Minibinder design against A-type ATP synthase subunit E

Target, A-type ATP synthase subunit E from Euryarchaeota: MAIEELIRAVEVSAEERIKEIQERSHAEAEEMIREARTKTGPLKSRYLEEAQKSVEHQRNRMLSLAREESRKKVIAAKNEILERAFDEASRTLATVRSEPRYRKALATFINEVTGTLPAGDLILHVDPRDEAVCREILRELRLDCEINSDLTCSGGVNASTRDGRFLVLNTIEARIQRAKELYRPEISNILFG

Starting minibinder: MRIEIEFPVDPDDDSEEGDVRIFAAQLAVFRAAGLLEFLNPDDYDEDASDEENARRLIERLAR

All structures and outcomes described here were computed, and none was measured in an experiment.

Round 1. The starting binder received tryptophan in place of Val29, in its first helix, and lysine in place of Glu37, in a loop. Neither old residue had assignable contacts, because the starting design had no reliable placement on the target. The pair was computed to be unfavorable, and the starting design remained the template for the next round. The variant was not reliably placed either, so contacts could not explain the decline.

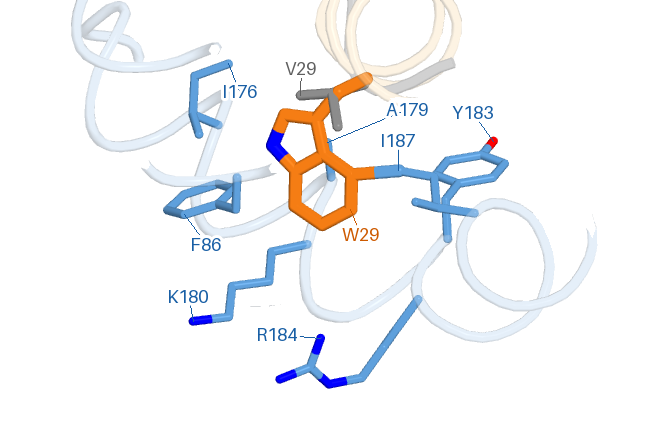
Tryptophan in place of binder Val29, near target Phe86, Tyr183 and Ile187, with the old side chain gray, the new one orange and target residues blue. Dashes in these pictures mark polar contacts in a single prediction; the discussion ignores those that don't recur across predictions.

Round 2. Two binder loop positions were changed, with valine in place of Phe7 and leucine in place of Phe38. What these phenylalanines touched was likewise uncertain. The changes were predicted to stabilize the complex, and the variant became the template. Binder Leu38 settled against target Val96, Tyr102 and Ala105, while binder Val7 made no consistent contact. A branched, flexible side chain may have fitted this mostly nonpolar patch better than a rigid ring, although the two changes were not tested separately.

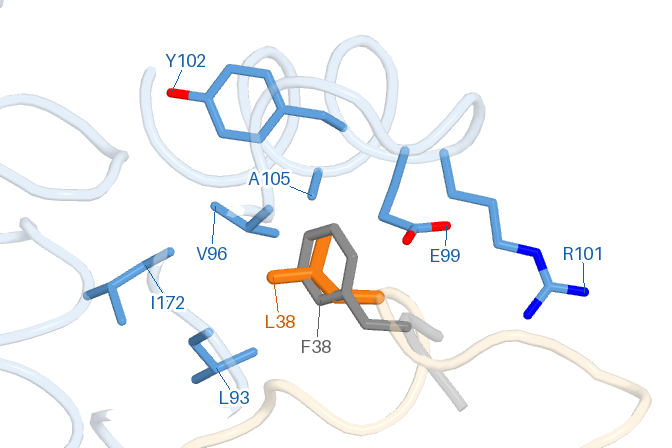
Leucine in place of binder Phe38, with target Val96, Tyr102 and Ala105.

Round 3. Proline went in place of binder Ala25, a helix residue resting on target Leu191, and lysine in place of binder Leu38, which lay against target Val96, Tyr102 and Ala105. The combination was predicted to be severely damaging and was discarded. The binder no longer had a dependable position on the target. Either change could have been responsible: proline lacks the backbone hydrogen that a helix needs, and lysine would bring a charge into a nonpolar contact.

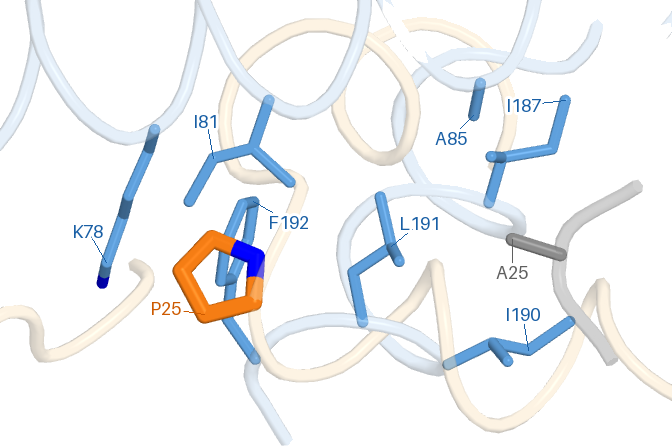
Proline in place of binder Ala25, with the variant laid onto the earlier pose near target Ile187, Ile190 and Leu191.

Round 4. The binder's first helix took glutamate in place of Gly18 and isoleucine in place of Val29. The glycine had no regular partner, while the valine touched target Phe86, Ala89 and Ile187. This pair was computed to be favorable, and both changes entered the template. Binder Glu18 lay against target Ala2 and Ile3 and hydrogen-bonded to the backbone of the latter. Binder Ile29 kept the valine's partners and added target Ala85, though binder Arg21 lost its contact with target Leu191. Glutamate suits the start of a helix, where backbone NH groups lack partners, and isoleucine's extra carbon probably filled more nonpolar space. Either could have supplied the gain.

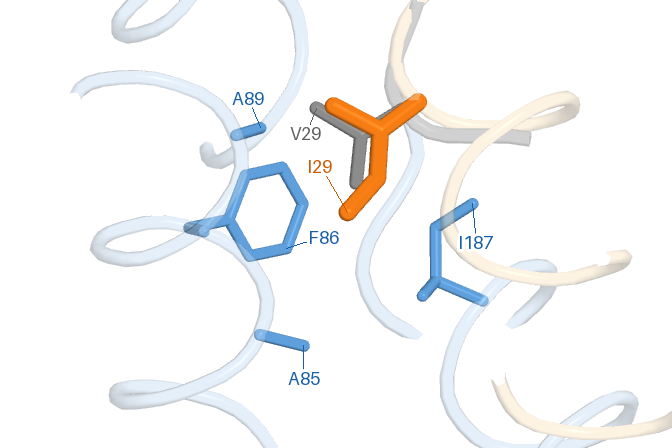
Isoleucine in place of binder Val29, with target Ala85, Phe86, Ala89 and Ile187.

Round 5. The binder loop was given tyrosine in place of Leu35 and lysine in place of Leu38. The first leucine contacted target Phe109 and Ile172, and the second target Val96, Tyr102 and Ala105. Together the changes were predicted to destabilize the complex greatly, and the template stood. No trustworthy binding arrangement remained. Lysine at position 38 had now appeared in two variants with large losses, which suggested that the patch disfavored charge, but a bulky, hydroxyl-bearing ring at position 35 could also have been disruptive.

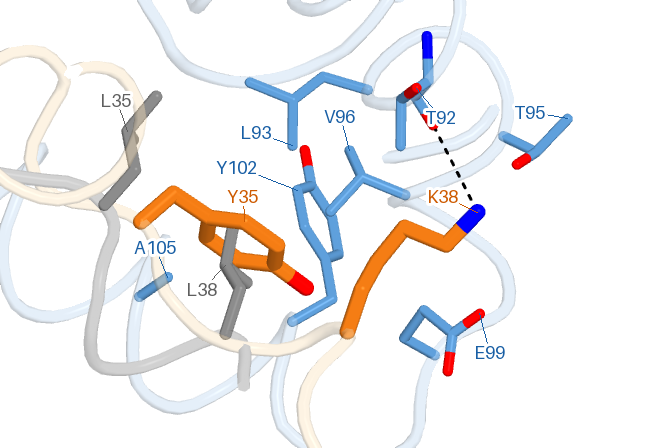
Tyrosine in place of binder Leu35 and lysine in place of binder Leu38, with target Leu93, Val96, Tyr102 and Ala105.

Round 6. Phenylalanine was put in place of both Ala33 and Leu38 of the binder. The alanine, in the first helix, touched target Arg175 and Ile176 and made a backbone hydrogen bond to that arginine; the leucine occupied its patch at target Val96, Tyr102 and Ala105. The result was computed to be highly unfavorable, and neither change was kept. The model could no longer place the binder with confidence. A ring may have crowded the close approach at position 33, and restoring the original Phe38 may have undone the gain of round 2.

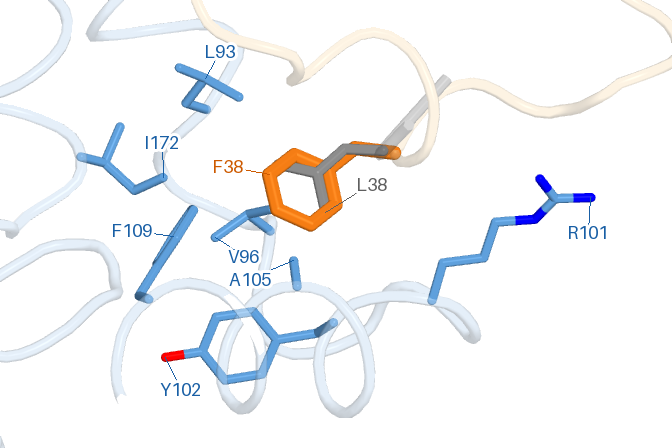
Phenylalanine in place of binder Leu38, with target Val96, Tyr102 and Ala105.

Round 7. This variant had arginine in place of binder Ala32, a helix residue against target Ala179 and Tyr183, and alanine in place of binder Gly34, a loop residue that grazed target Phe109 and Arg175. Predicted to be very damaging, the pair was dropped. The binder's placement became uncertain. Arginine may have been too long and polar for the alanine's site. Glycine just after a helix also often adopts a backbone shape that other residues find costly, so losing it could have distorted the turn.

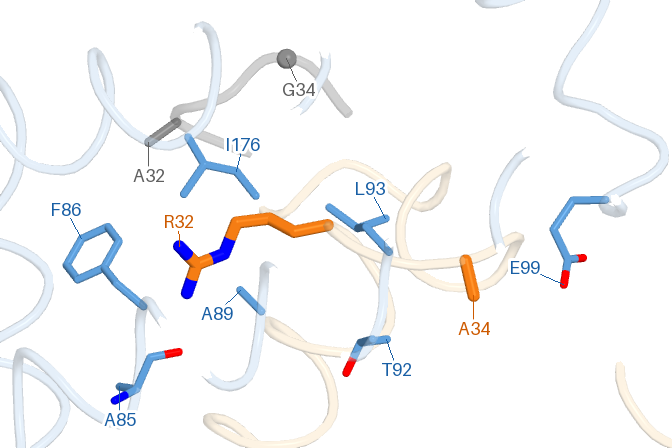
Arginine in place of binder Ala32 and alanine in place of binder Gly34, laid onto the earlier pose with target Phe86, Ala89, Leu93 and Ile176.

Round 8. Isoleucine was tried in place of binder Ala28, a helix residue that only brushed target Ile187 and Ile190. The change was predicted to destabilize the complex and was not carried forward. The isoleucine did pack against both residues and against target Glu186, but binder Asp50 now came close to that glutamate. Charge repulsion, or a purely nonpolar group beside an acid, may have outweighed the added packing.

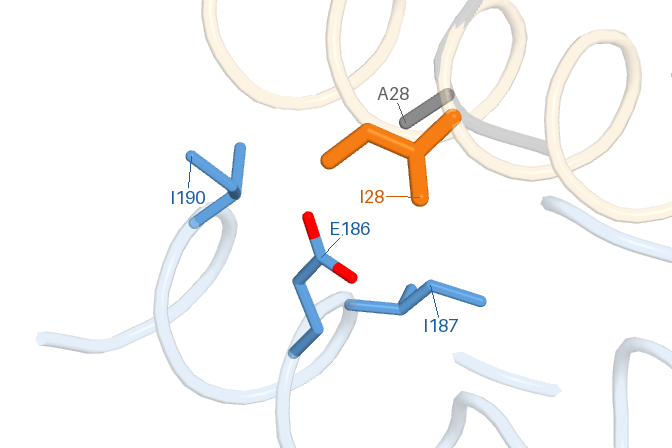
Isoleucine in place of binder Ala28, with target Glu186, Ile187 and Ile190.

Round 9. Asparagine went in place of binder Glu37, a loop residue lying against target Ala105. The change was predicted to be tolerated, with essentially no difference, and the template kept its glutamate. The asparagine made only glancing contact with target Arg101 and Ala105. Neither the negative charge nor the full length of this side chain seemed essential.

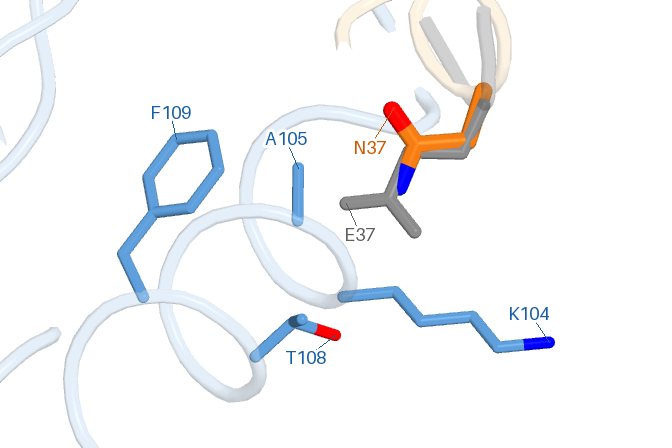
Asparagine in place of binder Glu37, with target Lys104, Ala105 and Thr108.

Round 10. The changes were tryptophan in place of binder Arg21 and asparagine in place of binder Leu39. The arginine, in the first helix, lay against target Glu4 and formed a salt bridge with it, while the loop leucine just reached target Arg101. The pair was computed to be strongly unfavorable, so the template was retained. No reliable docked arrangement emerged. Tryptophan could not replace the salt bridge, which was a plausible cause, though the loss of the leucine might also have unsettled the loop.

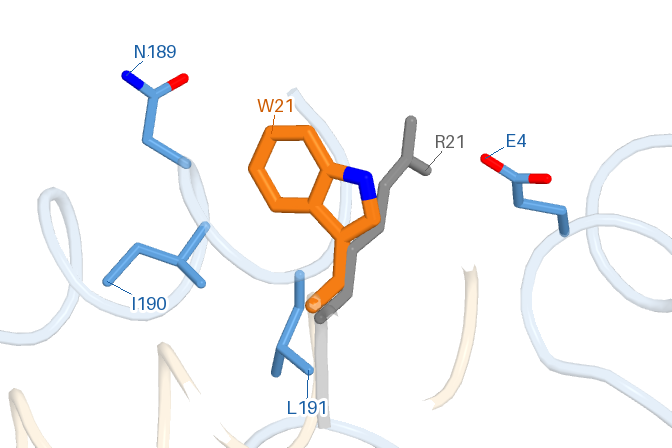
Tryptophan in place of binder Arg21, with the variant laid onto the earlier pose near target Glu4, Ile190 and Leu191.

Round 11. The binder received phenylalanine in place of Ile22, a helix residue in contact with target Ile3. This was predicted to be advantageous, and the variant became the template. The ring lay against a different surface, made of target Arg84, Ala85 and Glu88, and binder Leu35 gained a contact with target Leu93. The small alanine probably left room for a flat ring, flanked by the hydrocarbon portions of the charged side chains. Because the change was made alone, the gain could be assigned to it.

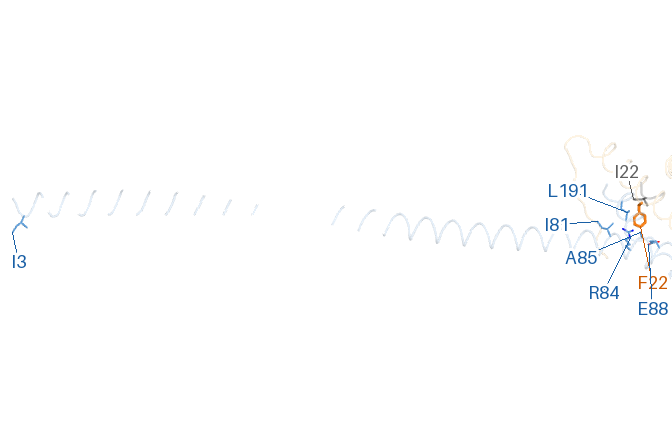
Phenylalanine in place of binder Ile22, with target Ile3, Arg84, Ala85 and Glu88.

Round 12. Arginine was placed at binder Ala28, and valine went in place of binder Ala32, a helical turn further on. The first alanine lightly touched target Ile187 and Ile190, and the second rested on target Tyr183. The pair was computed to be favorable and joined the template. Binder Arg28 packed along target Glu186, Ile187 and Ile190 and formed a salt bridge with the glutamate, while binder Val32 stayed on the tyrosine. Binder Leu35 gained contact with target Arg175, and binder Ala33 lost contact with target Ile176. Arginine reached the same residues as the isoleucine of round 8 but also complemented the acid, which may explain the contrast. The valine's share was not isolated.

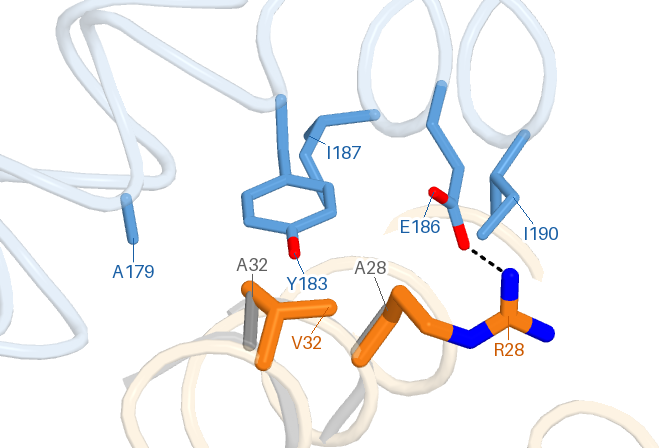
Arginine in place of binder Ala28 and valine in place of binder Ala32, with target Tyr183, Glu186, Ile187 and Ile190.

Round 13. Methionine was introduced in place of binder Asp14, a helix residue close to the like charge of target Glu4. The effect was computed to be neutral, and the template was left as it was. The binder shifted on the target, its new methionine met target Met1, and its Leu38 picked up target Leu93. Removing the apparent repulsion brought no net benefit, perhaps because it was weak at this edge of the interface.

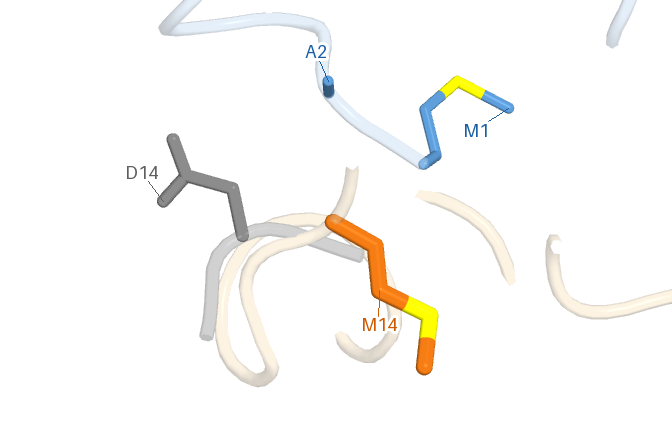
Methionine in place of binder Asp14, with the old binder laid onto the new pose beside target Met1 and Ala2.

Round 14. The binder was given valine in place of Gln26 and methionine in place of Glu37. The glutamine, in the first helix, lay against target Glu88, and the loop glutamate skimmed target Arg101, Ala105 and Thr108. The complex was predicted to be greatly destabilized, and both changes were discarded. The binder moved: its Val26 touched target Ala85, its Met37 touched target Ala105 and made a backbone hydrogen bond to target Arg101, and its Val32 reached target Ala179. Binder Leu35, however, lost target Leu93 and Arg175. That loss, or the missing polar partner for target Glu88, may have outweighed the new contacts. Round 9 cast some suspicion on the valine, but did not establish that methionine would be harmless.

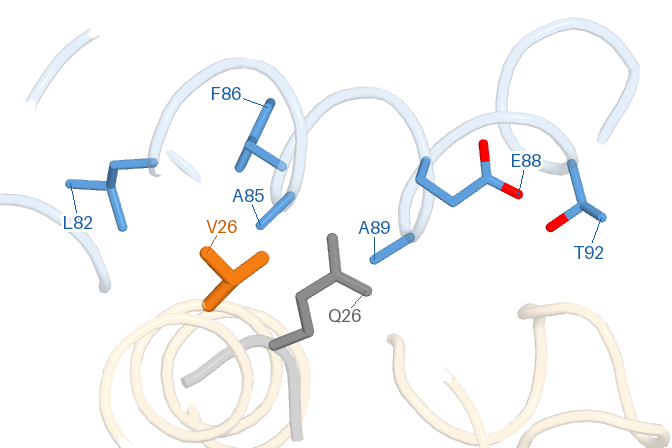
Valine in place of binder Gln26, with target Ala85, Glu88 and Ala89.

Round 15. Two binder loop residues were changed, with glycine in place of Asp13 and aspartate in place of Asn40. The old aspartate had no consistent partner, and the asparagine made slight contact with target Arg101. The pair was predicted to be tolerated without improving on the template, and was not adopted. Binder Gly13 also lacked a partner, while binder Asp40 packed against the arginine with no salt bridge seen. Binder Met1 gained contacts with target Leu93 and Val96 and a backbone hydrogen bond to target Glu99. The contacts did not explain why these additions brought no gain.

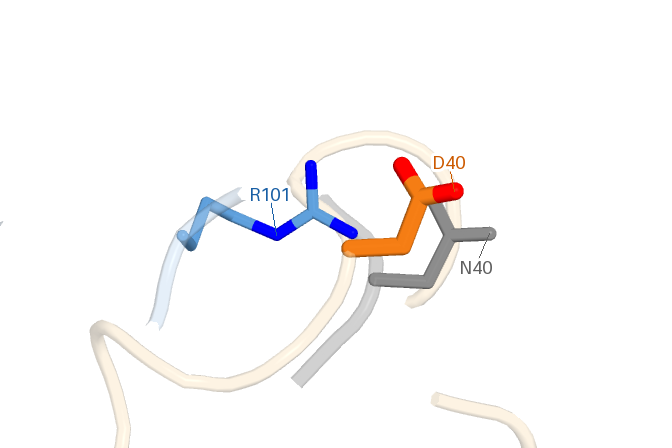
Aspartate in place of binder Asn40, with target Arg101.

The best design was the template from round 12, carrying Val7, Glu18, Phe22, Arg28, Ile29, Val32 and Leu38. It was computed to be far more favorable than the start, with a confidently modelled interface.

Final minibinder: MRIEIEVPVDPDDDSEEEDVRFFAAQLRIFRVAGLLELLNPDDYDEDASDEENARRLIERLAR

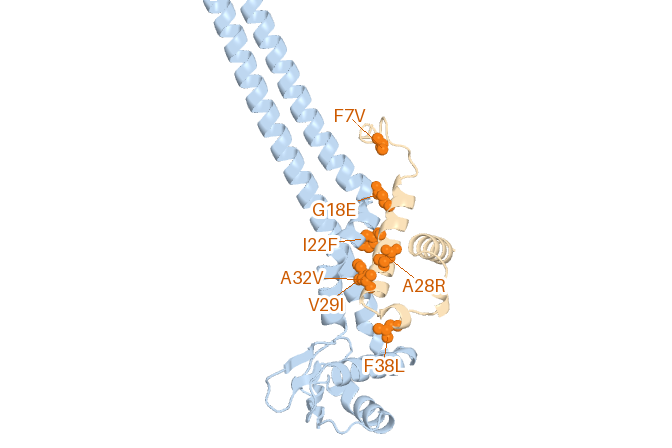
The final complex, with the target pale blue, the binder pale orange and the side chains that differ from the start as orange spheres.

The predictions favored a binder that laid its first helix and the following loop across the target's nonpolar helical surfaces. At the center, binder Ile29 met target Ala85, Phe86, Ala89 and Ile187, and binder Phe30, which was never varied, met target Ala89, Thr92 and Leu93. In the loop, the favored designs had leucine at position 35, against target Leu93, Phe109, Ile172, Arg175 and Ile176, and at position 38, against target Val96, Tyr102 and Ala105. They kept compact residues at binder positions 25, 32 and 33 and glycine at 34. The clearest single gain came from an aromatic ring at binder position 22, over target Ala85.

Around this core, the predictions favored polar partners: binder Glu18 for the backbone of target Ile3 and Glu4, binder Arg21 for the side chain of target Glu4, binder Gln26 beside target Glu88, and binder Arg28 for target Glu186. Binder positions 13, 14, 37 and 40 each accepted a replacement without benefit. Isoleucine at binder position 28 was disfavored on its own. On the weaker evidence of paired changes, the predictions also argued against proline at binder position 25, lysine or phenylalanine at 38, large rings at 21, 29, 33 or 35, arginine at 32, and valine at 26.